The target was glutamine--fructose-6-phosphate aminotransferase (GlmS) from Sulfurisphaera tokodaii, possibly just one domain of it. The site spanned several helices, a strand and neighbouring loops.

Target sequence: VIEEIKNAERVIVIGAGTSYHAGLYFSIELNRLGINSLPVIASEYYNVRSKKGDLVFAISQSGETIDVLQGIRMMRNSGAKIISLTNVIESAIARESDYKIYMRAGPEIGVAATKTFTTQLASILFILSVLKKENLKKMEK

The binder was an antibody Fv, with heavy (HC) and light (LC) chains each numbered sequentially.

Starting design: VH: QLQLQESGPGLVKPSETLTLTCTVSGGSISSRNYYWVWIRQPPGKGLEWIGHIYYSGRTYYNPSLKSRVTVSVDTSKNQFSLKLNSVAATDTALYYCARTDYGDSGSAFDIWGQGTLVTVSS VL: QSALTQPASVSGSPGQSITISCTGTSSDVGSYNLVSWYQQHPGKAPELMIYKVSNRPSGVSDRFSGSKSGNTASLTISGLQAEDEADYYCSSYTSDYTWVFGGGTKLTVL

This is the structural model for those sequences.
């Protein structure tokens, strides 16, 4: 997964609602690391023209978010590779992805929706920390 | 509070075009979270999904009706509309407009209009 | 001609539990956790009771629960009450980007 992100011509990050906001944060941090990234509101997927070399990072807790599912289908048909970040094994989005990352929920504390966003952010922060470490080791000045 | 209200003629002659309008109040039709839906119910029978539209104009239709159906949106009036061409007696039904959310927390028809009866008769 | 198969009627006595089945195919109920259930009282619009197989909207009694196994989804109503007497419809998303409904089930509370 890390190598796919590093080697992508562009990382398209797609999500709906709270997942879009997690993806927006991810996309901003990717751009700060020099990785070309475009955050996409899932219901607006029709406005994004994808191509071979694009990597789509799809965020859906349930793996059944219809706007995300329809978006990744369109983008995969245009040649993009799909990474999914979901919490449900064998969900529709996971089944239709080339690479799968599963969130692991901890003990229930507070509102379920809040916990879902926290686990999405934790997964994103871990990916970013690995990318930052590799970027520092390979930095060319 | 968001509400949906159907309007249009209650009687349409065979072979003519049925036009219905749904007015959205208490909220905006130009929401990135929602799709606007037409569903019908023939008297004494079950529900049939006709189609739905995103506020930008992107549409999805029931294949059995696709050749006769057009759904459109007018964001300036906060309305969406159904046109059904070449109607027959079998198109007599109670017509509902509804809302659905394709985001992570939705994927069901959560708000419905009261419905409007359309009779196709000479 | 509904795409999803429901029993035409079911009945139960007050306080009992009943289950309504909704059988589809591998291209709808079997592939997506996107089954919803609607209650319709006579002369009224349908009302959402269950979405995404097993979730209840705010304001819907916890006597209503949903489940799915294979191509069949189920709505269970526990502690039957007179006001539960209504028509019930299931719905599912399909692989063709469409929605289909079941034929409906009339619930009679005896």
């Amino acid at each position: 997964v890390i190598e796919e992100i590093k080697n992508a011509e562009r990382v398209i990050v797609i999500g709906a609602g709270t997942s879009y906001h997690a993806g927006l944060y991810f996309s901003i941090e990717l751009n700060r690391l020099g990785i070309n990234s475009l955050p996409v509101i899932a219901s607006e997927y029709y406005n994004v023209r994808s191509k071979k070399g694009d990597l789509v990072f799809a965020i859906s807790q349930s793996g059944e978010t219809i706007d995300v599912l329809q978006g990744i289908r369109m983008m995969r048909n245009s040649g993009a590779k799909i990474i999914s970040l979901t919490n449900v094994i064998e969900s529709a989005i996971a089944r239709e992805s080339d690479y799968k990352i599963y969130m692991r929920a901890g003990p229930e504390i507070g509102v379920a929706a809040t916990k879902t966003f926290t686990t999405q952010l934790a997964s994103i922060l871990f990916i970013l920390s690995v990318l930052k470490k590799e970027n520092l080791k390979k930095m060319e000045k | 509070q968001l509400q949906l209200q159907e309007s249009g003629p209650g009687l349409v002659k065979p072979s003519e075009t049925l036009t219905l309008t749904c007015t959205v109040s208490g909220g905006s039709i130009s929401s990135r979270n929602y799709y606007w839906v037409w569903i019908r119910q023939p008297p004494g029978k079950g529900l049939e999904w006709i189609g739905h539209i995103y506020y930008s104009g992107r549409t999805y239709y029931n294949p059995s009706l696709k050749s006769r159906v057009t759904v459109s949106v007018d964001t300036s009036k906060n309305q969406f509309s159904l046109k059904l061409n070449s109607v027959a007696a079998t198109d007599t039904a109670l017509y509902y407009c509804a809302r659905t959310d394709y985001g992570d927390s939705g994927s069901a028809f959560d708000i419905w209009g009261q419905g409007t009866l359309v009779t196709v008769s000479s | 001609q509904s795409a999803l198969t429901q029993p035409a009627s079911v009945s139960g006595s007050p306080g009992q539990s009943i289950t309504i089945s909704c059988t589809g195919t591998s291209s709808d109920v079997g592939s997506y956790n996107l089954v919803s259930w609607y209650q319709q009282h006579p002369g009224k619009a349908p009302e959402l009771m269950i979405y995404k197989v097993s979730n209840r909207p705010s304001g819907v009694s916890d006597r209503f629960s949903g489940s799915k196994s294979g191509n069949t989804a189920s709505l269970t109503i526990s502690g039957l009450q007179a006001e539960d007497e209504a028509d019930y419809y299931c719905s599912s998303y399909t692989s063709d980007y469409t929605w289909v409904f079941g034929g409906g089930t009339k619930l009679t509370v005896l």

All structures and outcomes here were computed from models of the interface, not measured. Each mutant was made from, and compared with, the best design so far, called the template.

## Mutant 1

HC Asn33Ser was paired with HC Asp104Glu. Asn33 had no stable target contact, while Asp104, in CDR-H3, hydrogen-bonded to target Thr65. Predicted affinity increased slightly, and this mutant became the template.

Glu104 kept that bond and added others to target Ser60, Ser62 and the Gln61 backbone, while HC Ser33 made no lasting contact. The longer acid's reach may have helped, but neither swap was tested alone.

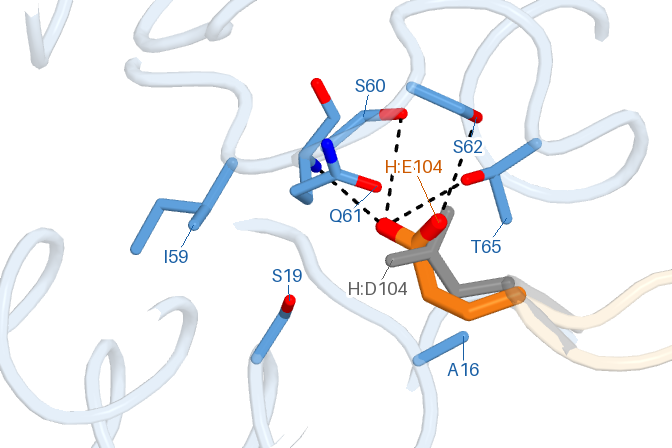
HC Asp104Glu near target Ser60, Ser62 and Thr65, with the old side chain gray, the new one orange and target residues blue. Each close-up shows one of several predicted models, with close polar atoms joined by dashes; the description keeps to bonds found in a majority of the models.

## Mutant 2

LC Thr94Ala, Ser95Gly and Asp96Ser trimmed CDR-L3. Of the old residues, only Ser95 reached the target, grazing Arg73. The swaps made a predicted equivalent binder, and the template stayed.

Gly95 still grazed target Arg73, and Ser96 brushed Gln70. These side chains probably contributed little to the interface.

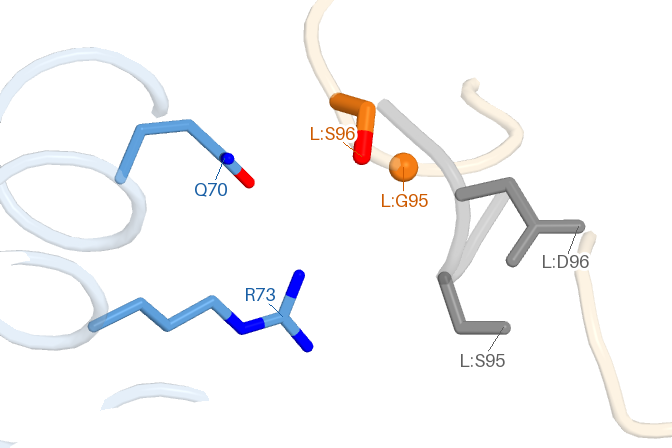
LC Ser95Gly and Asp96Ser beside target Gln70 and Arg73.

## Mutant 3

HC Ser33Thr, Ser56Arg and Tyr60Asn came together. Neither serine had a stable contact, but Tyr60, in CDR-H2, hydrogen-bonded to target Tyr45 and Gln70. Computed affinity showed no real departure from the template, which was kept.

Asn60 lost those bonds, and Thr33 skimmed target Ala16 and Gly17. Arg56 formed a salt bridge with target Glu44, as did HC Arg58 with target Asp67. Gains and losses may have cancelled, or each may have been small.

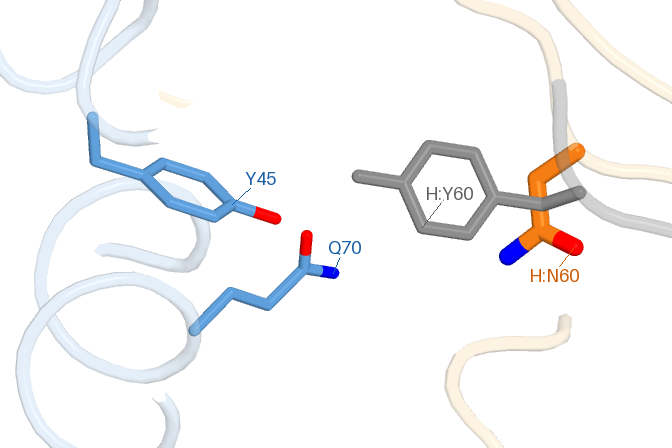
HC Tyr60Asn with target Tyr45 and Gln70.

## Mutant 4

HC Ser33Thr and Ser56Arg were combined with LC Ser95Gly. Only the LC serine had touched the target, lightly, at Arg73. Modelled in complex, the mutant seemed no different as a binder and was set aside.

Arg56 again paired with target Glu44. However, HC Tyr60 lost its hydrogen bonds, and HC Tyr102 lost its backbone bond to target Ile66, possibly offsetting the new charge pair.

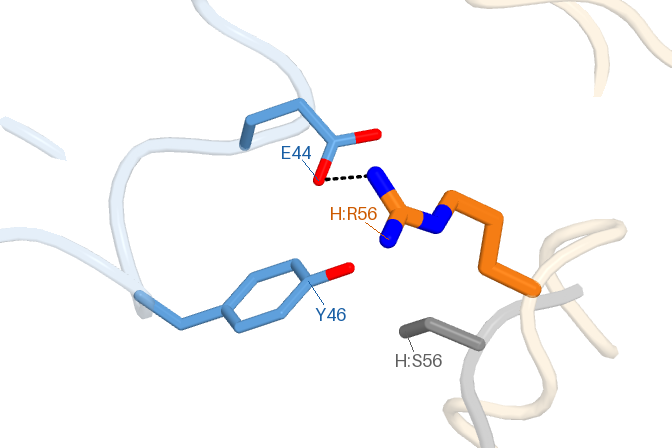
HC Ser56Arg with target Glu44 and Tyr46.

## Mutant 5

HC Ser56Arg, in CDR-H2, accompanied HC Ser107Val, in CDR-H3. Ser56 lacked a stable contact, and Ser107 lay at the fringe of target Glu64 and Ile66. Predicted affinity increased, and both swaps entered the template.

Arg56 rested against target Glu44 in a salt bridge, while Val107 had no lasting contact. A long cation suits that acid, but the same bridge had appeared in mutants 3 and 4 without a gain. Valine may have steadied its loop, though the contacts did not settle which swap mattered.

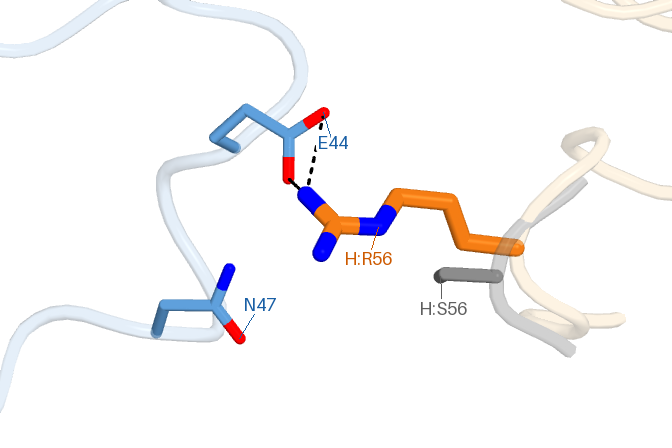
HC Ser56Arg with target Glu44 and Asn47.

## Mutant 6

HC Arg32Tyr was paired with LC Thr94Ala. Arg32, in CDR-H1, lay against target Ile41 and bonded through its backbone to Ser43, whereas Thr94 had no stable partner. Relative to the template, the result was a predicted equivalent binder, and it was not kept.

HC Tyr32 preserved both contacts and also leaned on target Glu44. That extra surface, with a few contacts gained elsewhere, apparently added little here.

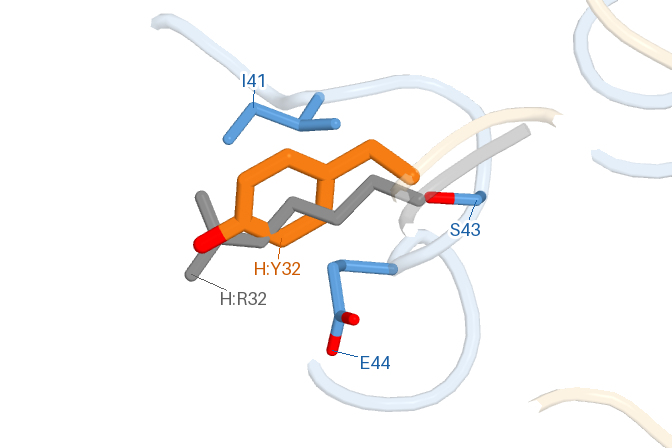
HC Arg32Tyr with target Ile41, Ser43 and Glu44.

## Mutant 7

HC Arg32Ser alone shortened the side chain that covered target Ile41. Computed affinity did not depart appreciably from the template, which stayed.

Ser32 gave up the Ile41 contact but kept the backbone bond to target Ser43. That bond needs no particular side chain, which may explain why arginine, tyrosine and serine were all tolerated.

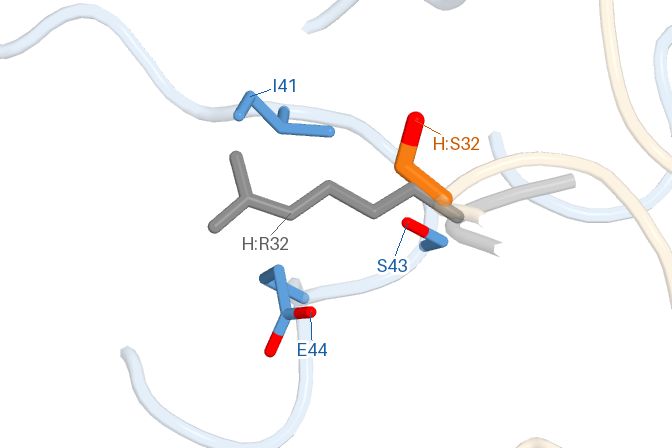
HC Arg32Ser with target Ile41, Ser43 and Glu44.

## Mutant 8

HC Ser33Thr came with HC Glu104Asp. In this template, Ser33 had no stable contact and Glu104 hydrogen-bonded to target Ser19. The modelled mutant seemed to bind about equally well, and neither swap was retained.

Asp104 bonded to target Ser19 and Thr65, and Thr33 grazed Gly17. Either acid seemed able to find hydroxyl partners in this polar patch.

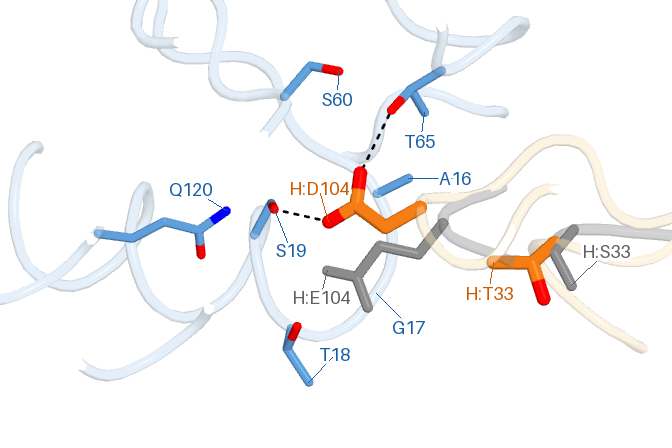
HC Glu104Asp and Ser33Thr near target Gly17, Ser19 and Thr65.

## Mutant 9

LC Asp96Ser removed a charge that had no stable target partner. Predicted affinity was maintained, and the template was unchanged.

Ser96 found no partner either, suggesting that the target was largely indifferent to this side chain.

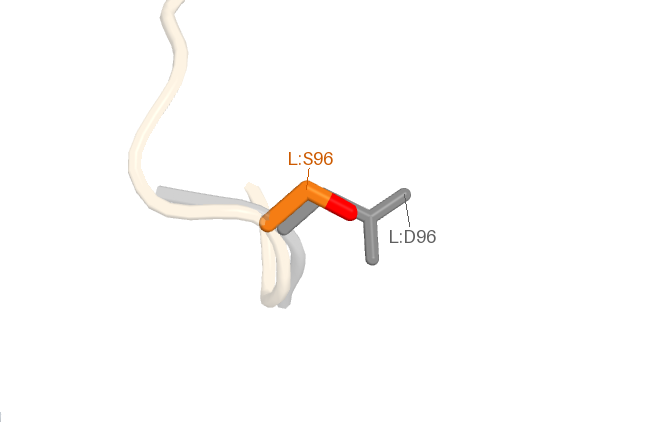
LC Asp96Ser, with no target residue close enough to draw.

## Mutant 10

HC Ser33Thr joined LC Ser95Gly and Asp96Ser. Among the old residues, only Ser95 brushed the target, at Arg73. The swaps gave a binder expected to match the template, and they were not adopted.

Thr33 skimmed target Ala16 and Gly17, Gly95 grazed Gln70 and Arg73, and Ser96 just reached Gln70. Such glancing contacts probably buried too little surface to matter.

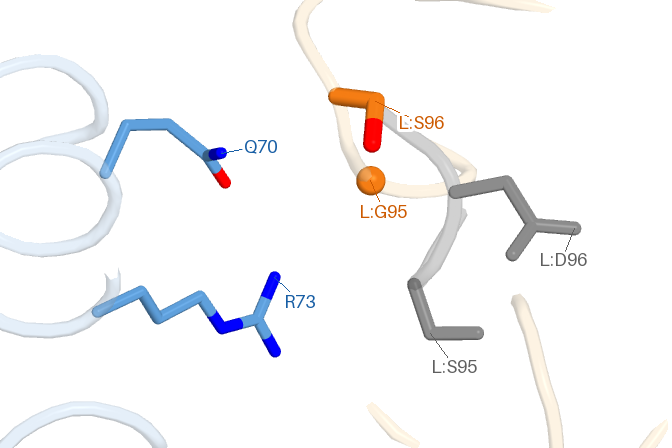
LC Ser95Gly and Asp96Ser near target Gln70 and Arg73.

## Mutant 11

HC Arg32Tyr, Tyr60Asn and Glu104Asp were combined with LC Ser95Gly. Arg32 contacted target Ile41 and Ser43, and Glu104 bonded to target Ser19. Tyr60 by now only grazed target Tyr45, and Ser95 brushed target Arg73. Computed affinity improved over the template, and all four swaps were carried forward.

HC Tyr32 kept the old contacts and added target Glu44. Asp104 nestled against target Ala16 and bonded to Thr18, including its backbone, and Ser19. Asn60 had no stable contact, and Gly95 stayed peripheral. The short acid and the aromatic ring may have fitted better in this setting. Each swap had also appeared in a neutral mutant, however, so only the combination could be credited.

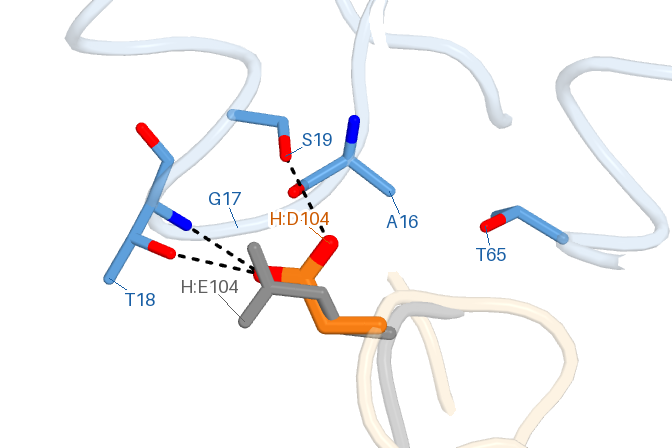
HC Glu104Asp with target Ala16, Thr18 and Ser19.

## Mutant 12

HC Gly103His added a side chain in CDR-H3, where glycine had lightly touched target Ala16 and Thr65. Modelled with the target, the mutant seemed a weaker binder and was dropped.

His103 pressed against target Ala16 and Ser43 and hydrogen-bonded to the latter. Meanwhile, HC Tyr102 lost its backbone bonds to target Ile66 and Asp67, and HC Tyr32 lost its own to Ser43. Glycine's small size or flexibility probably allowed a main-chain fit that the new contacts could not replace.

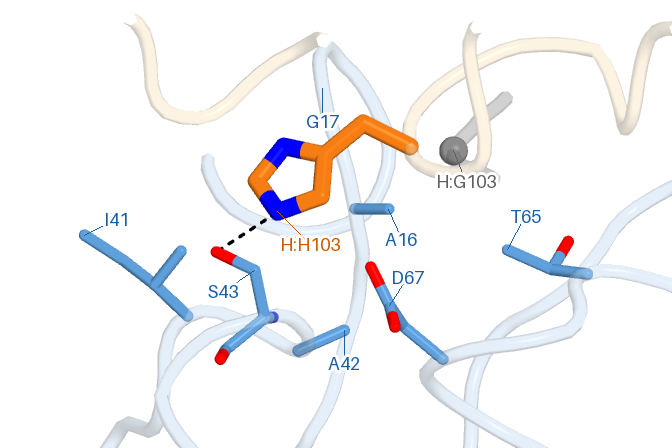
HC Gly103His among target Ala16, Ser43, Thr65 and Asp67.

## Mutant 13

LC Tyr97Thr replaced a CDR-L3 tyrosine that lay against target Tyr45, Ile66 and Gln70 and hydrogen-bonded to Asp67. Predicted affinity decreased slightly, so the template stayed.

Thr97 only brushed target Gln70. It was probably too short to supply the ring's surface or put a hydroxyl near Asp67, although hydrogen bonds gained elsewhere may have softened the loss.

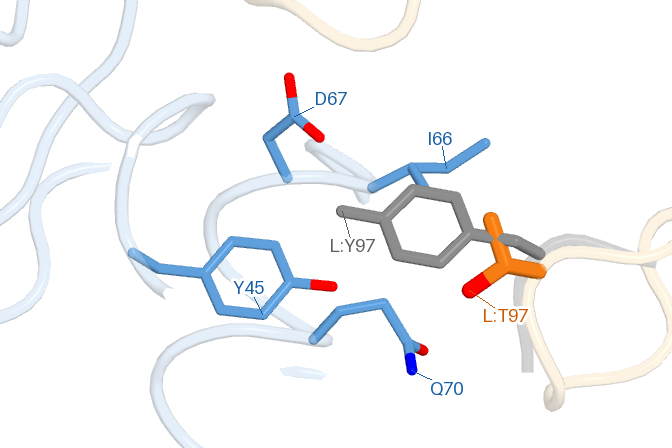
LC Tyr97Thr with target Tyr45, Ile66, Asp67 and Gln70.

## Mutant 14

HC Ser33Thr accompanied LC Thr94Ala and Asp96Ser. Only Asp96 had reached the target, grazing Gln70 and Arg73. The swaps made a predicted equivalent of the template and were not kept.

Ser96 retained those faint contacts, Thr33 skimmed target Ala16 and Gly17, and Ala94 had no stable partner. These positions again appeared marginal.

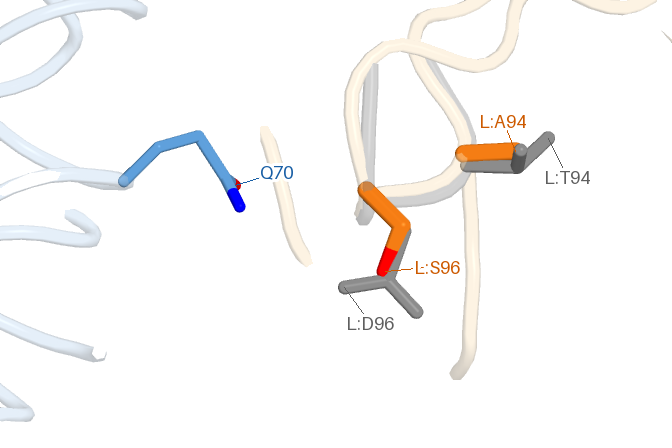
LC Asp96Ser and Thr94Ala with target Gln70.

## Overall result

Mutant 11 was the best design, predicted to be far better than the start. It carried HC Arg32Tyr, Asn33Ser, Ser56Arg, Tyr60Asn and Ser107Val, plus LC Ser95Gly, with HC position 104 back at aspartate.

Final design: VH: QLQLQESGPGLVKPSETLTLTCTVSGGSISSYSYYWVWIRQPPGKGLEWIGHIYYRGRTNYNPSLKSRVTVSVDTSKNQFSLKLNSVAATDTALYYCARTDYGDSGVAFDIWGQGTLVTVSS VL: QSALTQPASVSGSPGQSITISCTGTSSDVGSYNLVSWYQQHPGKAPELMIYKVSNRPSGVSDRFSGSKSGNTASLTISGLQAEDEADYYCSSYTGDYTWVFGGGTKLTVL

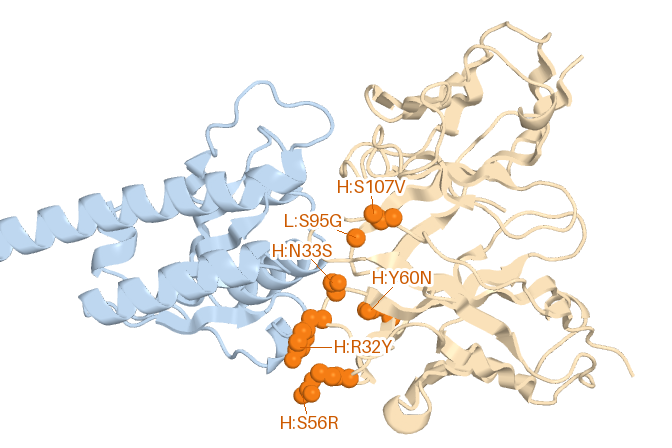
The whole final complex, with the target pale blue, the binder pale orange and side chains that differ from the start as orange spheres.

The predictions favored surrounding target Ile66 with aromatic and hydrophobic side chains: HC Tyr102 and LC Leu34, Tyr93, Tyr97 and Trp99. Around them, HC Tyr35 bonded to target Asp67, HC Tyr54 and Arg58 held target Ser43, and LC Tyr32 covered target Leu69, Arg73 and Ala92. Of these binder residues, only Tyr97 was tested by a swap.

The favored design also placed an acid at HC 104 beside target hydroxyls, with arginine at HC 56 and tyrosine at HC 32 against target Glu44. Those choices, like valine at HC 107, brought gains only in combinations. HC 33 and LC 94 to 96 tolerated the small residues tried. The predictions argued against shrinking LC Tyr97 and, more strongly, against bulk at HC Gly103 that disturbed the backbone pairing with target Ile66 and Asp67.